# Mutating a nanobody against a bacterial polyketide cyclase family protein

The surface this nanobody covered was part helix and part loop, with a little strand at its edge, and it mixed greasy side chains with polar ones. It belonged to a bacterial protein of the polyketide cyclase / dehydrase and lipid transport family.

Target sequence: MSVISFKCTVQAPIENIWKTLMDEVEHPDAYNNGILGVSILERFHDGVLRSVKVPDADVREKVLYDYENKTVESKLVGHPSLVGVIRKVISPNIEDPQSHILESHIEWETIDDRVDGMIRRNMESFITKGLERVKERAEAIQA

Starting nanobody: DVQLVESGGGLVQPGGSLRLSCAASESNIDKYPYAWYRQGPGEQRELVAVIFPGNLTLYADSVKGRFTISRDNAKNMVYLLMSNLRPEDTAVYYCNRVGSSPWGQGTQVTVSS

Predicted structure:
């Protein structure tokens, strides 16, 4: 298993950050230019199954969210060779109570050392841009 | 183990295009990730592009926007379409199923005026 983490400080109430994460679950194409579209295939009380369209492929994800723990977990499902999970967590910022820490943890199974390096570089870019977009939108919501 | 034969290399001027082909000896290439690698003079072999089942693709930064990996499952072929070629793309190009060994003979691409 390969693991990377990124975090940022979001200067917004926790409820605004959560609302933004829920918007990202429904509309991931609004948070990443590489996503061409989304279809919600099934809805659960605590998540969705979605199909995310990228150039030349559809990627299925099971997304589970937990408001009590302030987590959103997106798991790649049904892929013959790729295994991966993205988990986002909102936590208190001890040094500034009016802001919060938004952290993204990404895990995937290592396939091959060279391919793993390419996956890591692409995931780093994808995730950091996504976090900045969530931060931007959450901070823009009127209190 | 699958056997892979690379072809389509040659001499091309800067800015030109080539399509490399990779013939697999077995069917069902859509079940595994396949990749193109290259090795320039005095360099280590580097990953250039990978195509996963379902046609999800990834590229090295040095070739994004210029190279396209694809495959034809009916013909058991993997391709690398190279556009806007530069002298630094000069290398022997290899195709392989990810995680597989041994390597094939490769196909030479030379970009020179």

Every structure and binding outcome here was computed, and none was measured. Positions run sequentially along each chain, with no antibody numbering scheme, and the CDRs are the nanobody's binding loops.

At the start, binder F52, P53 and L58 in CDR2 and V98 in CDR3 lay against the target. From the framework, Y37 met target R114, L47 met target R114, V115 and M118, and K64 hydrogen-bonded to target N122.

## P to E at position 33, F to I at 52, L to V at 58, Y to M at 59

Binder F52 rested on target L82 and V115, and L58 on target M118, I119 and N122. P33, in CDR1, grazed target S81, while Y59, in CDR2, grazed target M118 and N122.

The predicted effect on binding was strongly negative, and no reliable complex emerged. Shrinking two hydrophobic side chains may have left gaps, though no single mutation could be blamed.

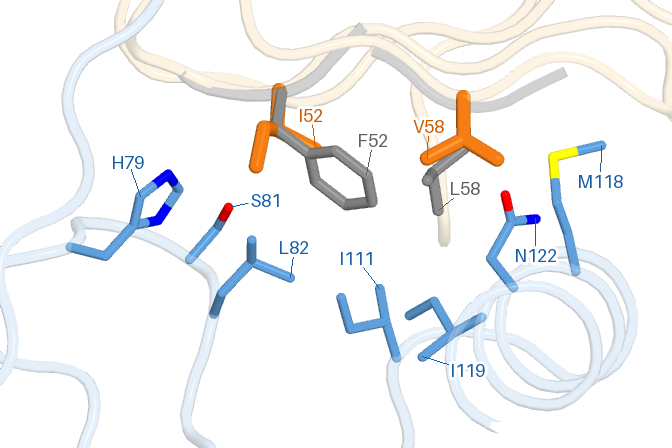
F to I at 52 and L to V at 58, overlaid on the earlier pose near target L82 and M118, with old side chains gray, new ones orange and target residues blue. The close-ups each come from a single predicted structure, whose polar contacts are dashed; the description keeps to bonds found in a majority of the models.

## P to N at position 33, N to Y at 55

Binder P33 only brushed target S81, as N55 in CDR2 did target D56 and A57.

This pair was a large predicted regression from the best design so far. Its placement was uncertain, and such faint original contacts did not explain the loss.

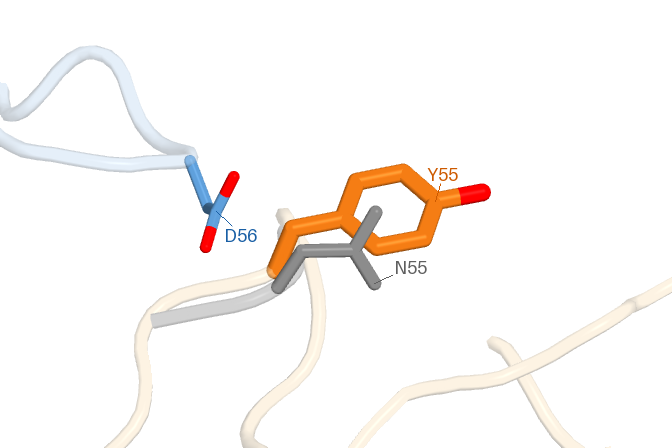
N to Y at 55, beside target D56.

## V to W at position 50, L to F at 56

Both sites lay in CDR2, where V50 skimmed target M118 and L56 skimmed target V54, A57 and L82.

The computed verdict was very unfavorable, with no dependable binding geometry. Two aromatic rings might have crowded the interface or reshaped the loop.

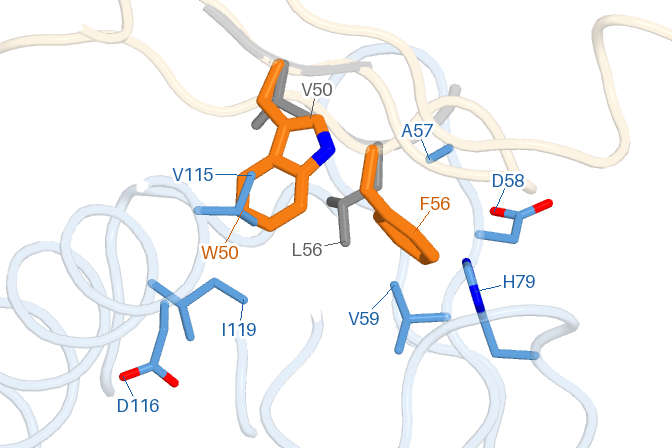
V to W at 50 and L to F at 56, overlaid on the earlier pose near target A57 and V115.

## P to S at position 33, L to T at 58

Binder P33 sat at the fringe by target S81, while L58 leaned on the target helix at M118, I119 and N122.

As modelled, this variant may well bind far less tightly than the best design so far, and it found no clear position. Threonine, shorter and more polar than leucine, plausibly covered the helix poorly.

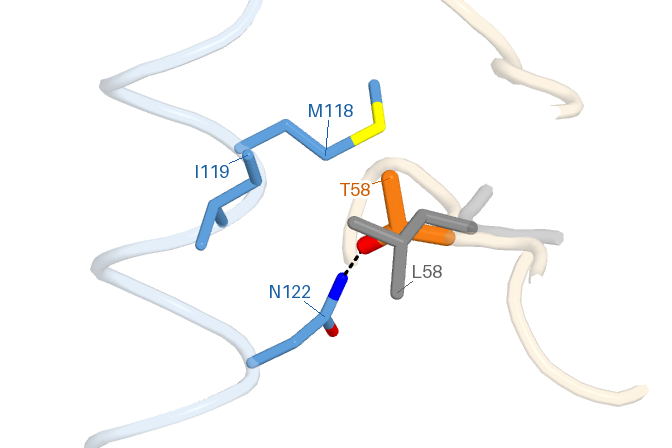
L to T at 58, with target M118, I119 and N122.

## F to L at position 52, V to G at 98

Binder F52 and V98 both pressed on target V115, with F52 also reaching target L82 and V98 target D112.

With these mutations, the binder's predicted binding fell far below the best design so far, and its orientation was unresolved. Losing a ring and a whole side chain probably stripped cover from target V115.

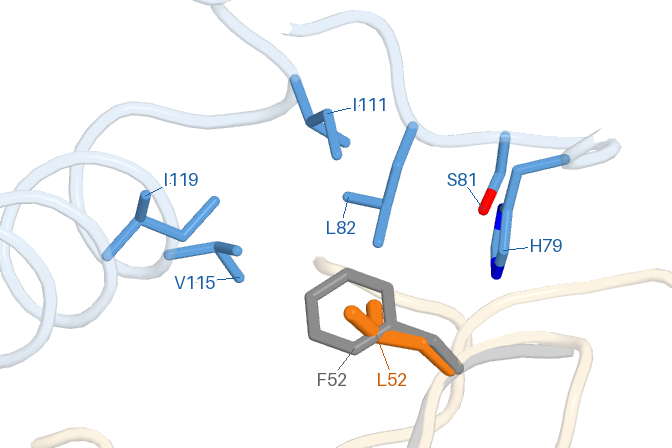
F to L at 52, overlaid on the earlier pose near target L82 and V115.

## P to S at position 53, Y to D at 59

Binder P53 nestled against target H79, P80 and S81, its backbone hydrogen-bonded to H79. Y59 lightly met target M118 and N122.

The expected effect on binding was sharply negative, leaving no trustworthy complex. Proline restricts the backbone, so serine may have loosened that hydrogen bond, although the new charge at 59 could also have mattered.

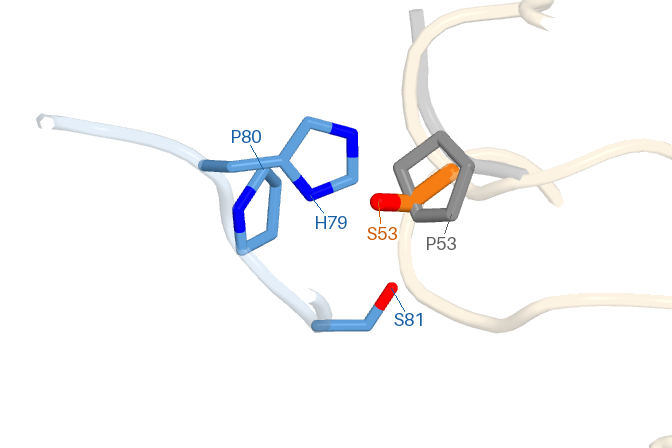
P to S at 53, overlaid on the earlier pose by target H79, P80 and S81.

## V to I at position 50, P to L at 53, V to R at 98, G to N at 99

Binder P53 held the target's H79 loop, and V98 lay on target D112 and V115. V50 just reached target M118, and G99, in CDR3, target D112.

The prediction was a steep step back from the best design so far, with no settled arrangement. Arginine can pair with aspartate, but any such benefit may have been outweighed by disturbing the fit of P53 and V98.

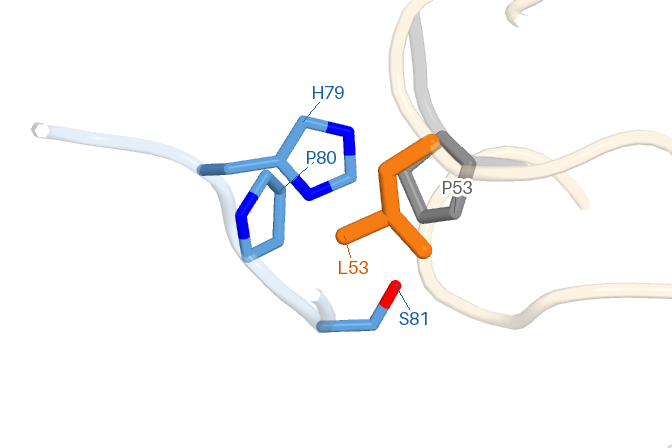
P to L at 53, overlaid on the earlier pose by target H79, P80 and S81.

## V to Y at position 50, F to Y at 52, L to Y at 56, G to F at 99

Binder F52 covered target L82 and V115. V50, L56 and G99 had only glancing contact, near target M118, A57 and D112 respectively.

The computed call was heavily unfavorable, and the nanobody could not be placed reliably. The added bulk, or a hydroxyl in the greasy surroundings of position 52, may have been responsible.

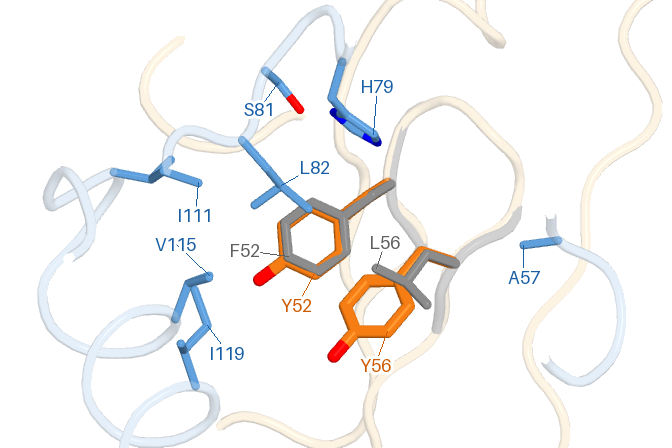
F to Y at 52 and L to Y at 56, overlaid on the earlier pose near target A57, L82 and V115.

## L to H at position 56, Y to F at 59

Binder L56 brushed target V54, A57 and L82, and Y59 brushed target M118 and N122.

This design was predicted to bind much more weakly than the best design so far and had no well-defined complex. Polar histidine perhaps suited its nonpolar neighbors badly, but the light contacts did not account for so large a drop.

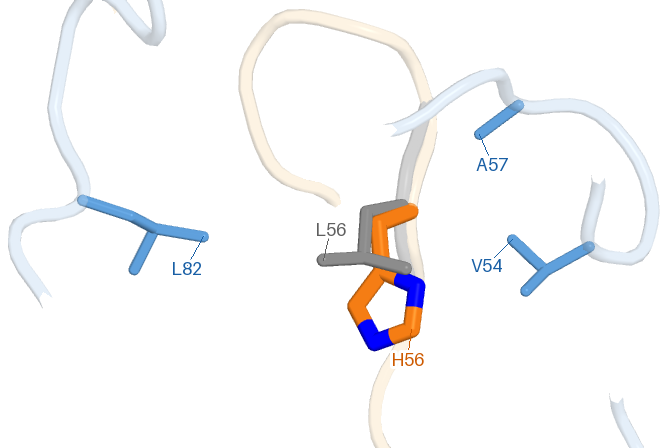
L to H at 56, overlaid on the earlier pose by target V54, A57 and L82.

## P to F at position 53, L to V at 58

Binder P53 gripped the target loop from H79 to S81, and L58 the helix at target M118, I119 and N122.

The variant's expected binding came out well below the best design so far, without a credible docking. Phenylalanine may have been too large for the loop, and valine too short for the helix.

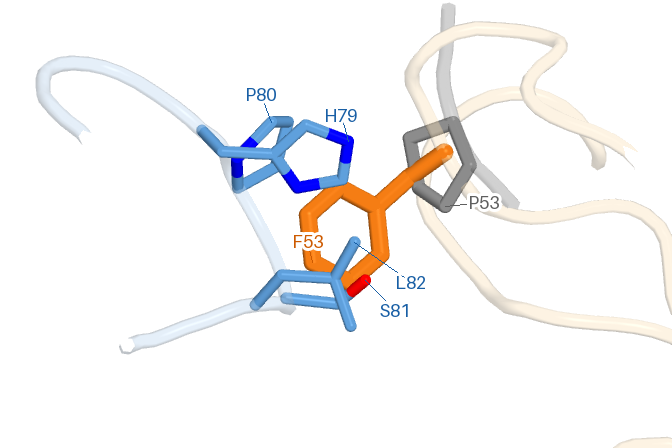
P to F at 53, overlaid on the earlier pose by target H79, P80 and S81.

## F to I at position 52, L to S at 56

Binder F52 bridged target L82 and V115, while L56 skirted target V54, A57 and L82.

The modelled effect on binding was severely negative, and the binding mode was unclear. Both mutations removed nonpolar surface near target L82, a possible cause.

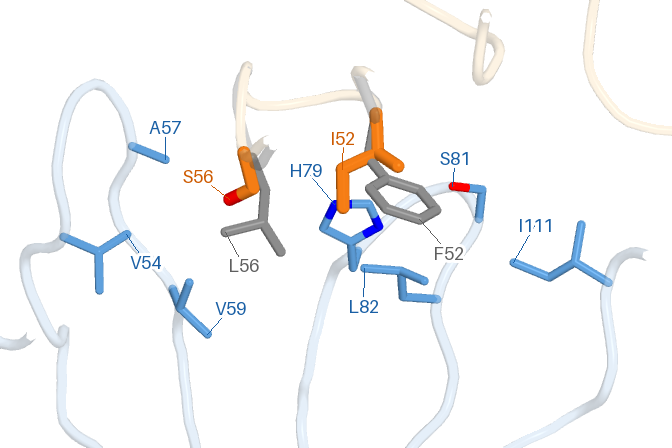
F to I at 52 and L to S at 56, overlaid on the earlier pose near target A57 and L82.

## Y to H at position 59, G to N at 99

Binder Y59 grazed target M118 and N122, and G99 grazed target D112.

The pair was a predicted improvement on the best design so far, and both mutations were carried forward. H59 kept the same faint contacts, N99 hydrogen-bonded to the backbone of target I111, and binder F52 now rested on I111 too. An amide can reach backbone groups that glycine cannot, which may explain the gain, though neither mutation was tried alone. The same asparagine had been in a much poorer design, so its companions there were the likelier problem.

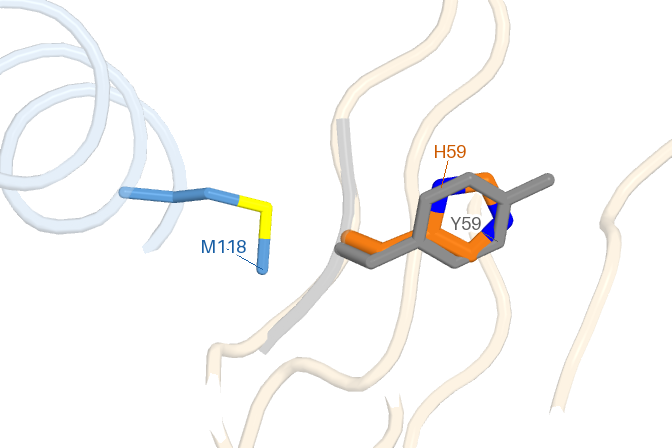
Y to H at 59, beside target M118.

## P to A at position 33, G to P at 54

Binder P33 lay lightly against target S81, and G54, in CDR2, against target D56 and A57.

Against the new best design, the computed verdict was deeply unfavorable, with no stable placement. Consecutive prolines at 53 and 54 might have distorted CDR2, but the contacts offered no explanation.

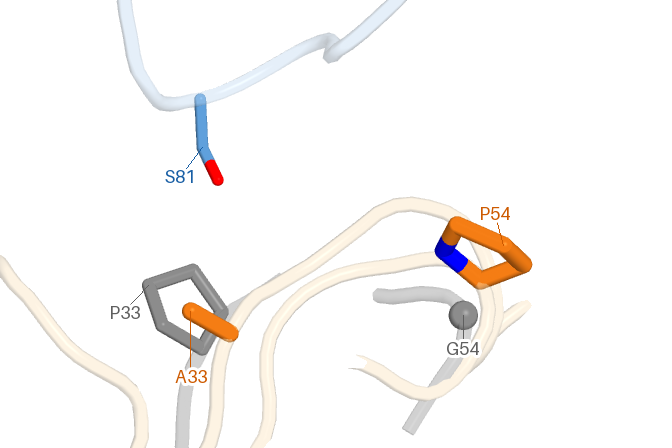
G to P at 54 and P to A at 33, with target S81.

## V to S at position 50, F to D at 52, P to A at 53, L to Y at 58

Binder F52 now touched target L82, I111 and V115. P53 held target H79, L58 lay on target M118 and I119, and V50 skimmed M118.

By prediction, this variant may well bind far more weakly than the best design so far, and no convincing complex formed. Among several possible causes, aspartate would have put a charge into a hydrophobic patch.

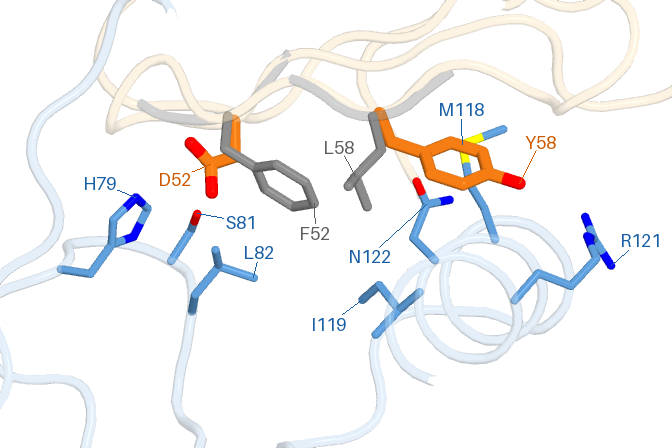
F to D at 52 and L to Y at 58, overlaid on the earlier pose near target L82 and M118.

## F to W at position 52, P to K at 53, G to R at 54, L to F at 56

Binder F52 sat on target L82, I111 and V115, and P53 on the target's H79 loop. G54 and L56 both brushed target A57.

Predicted binding landed far beneath the best design so far, and the pose was doubtful. With every side chain enlarged, CDR2 may no longer have fitted.

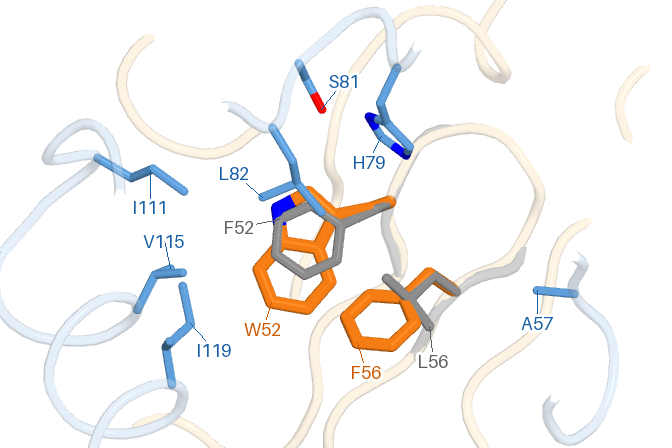
F to W at 52 and L to F at 56, overlaid on the earlier pose near target A57, L82 and V115.

## F to Y at position 52, G to H at 54, L to I at 58, H to Y at 59

Binder F52 and L58 made close nonpolar contact around target V115 and I119 respectively. G54 grazed target D56 and A57, and H59 target M118 and N122.

The expected effect on binding was strongly negative, with no reliable fit. Even conservative swaps at 52 and 58 may have upset the packing, though neither was isolated.

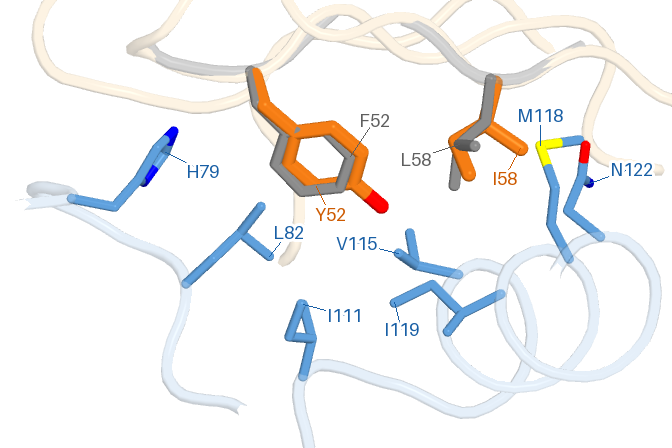
F to Y at 52 and L to I at 58, overlaid on the earlier pose near target L82, V115 and I119.

## P to E at position 33, G to L at 54, H to Y at 59, S to A at 100

Binder P33 skimmed target S81, G54 target D56 and A57, and H59 target M118 and N122. S100, in CDR3, had no lasting contact.

This design was a predicted advance on the best design so far, and all its mutations were kept. E33 hydrogen-bonded to target S81, which binder P53 no longer leaned on, and L54 settled against target H79 and P80. The restored Y59 made a backbone hydrogen bond to target N122, N99 gained packing against target D112, and A100 stayed clear.

A carboxylate suits a serine hydroxyl and leucine suits a proline ring, so a fuller grip on this loop probably helped, although the credit could not be divided. E33 had earlier fared badly alongside mutations at 52, 58 and 59.

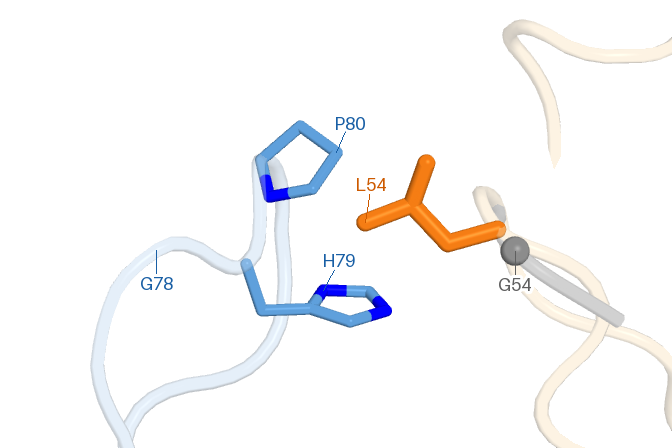
G to L at 54, with target G78, H79 and P80.

## The resulting nanobody

That last design was the best overall: DVQLVESGGGLVQPGGSLRLSCAASESNIDKYEYAWYRQGPGEQRELVAVIFPLNLTLYADSVKGRFTISRDNAKNMVYLLMSNLRPEDTAVYYCNRVNASPWGQGTQVTVSS

It differed from the start by E33, L54, N99 and A100. Its predicted binding was far better, with moderate confidence in the interface.

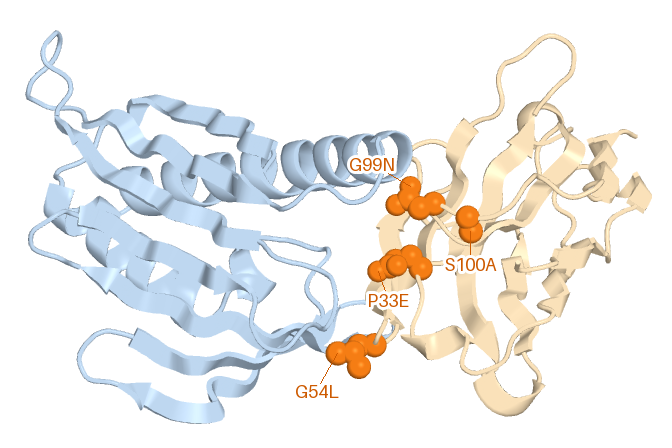
The whole final complex, with the target pale blue, the binder pale orange and side chains that differ from the start as orange spheres.

## What this target wants from a binder

The predictions favored a hydrophobic center: binder F52 on target L82 and V115, L58 on target M118 and I119, and V98 on target V115. Framework Y37 and L47 supported it at target R114. The target's H79 loop suited a rigid proline at binder position 53 and a leucine at 54.

Around that center, they favored hydrogen bonds from binder E33 to target S81, from N99 to the backbone of target I111, and from K64 and the Y59 backbone to target N122.

They argued against replacing binder F52, P53, L58 or V98, even with similar residues, and against altering V50 or L56. Every design that did so was predicted to be far worse, though always with other mutations present. The predicted gains came from keeping those residues and building contacts at the edges.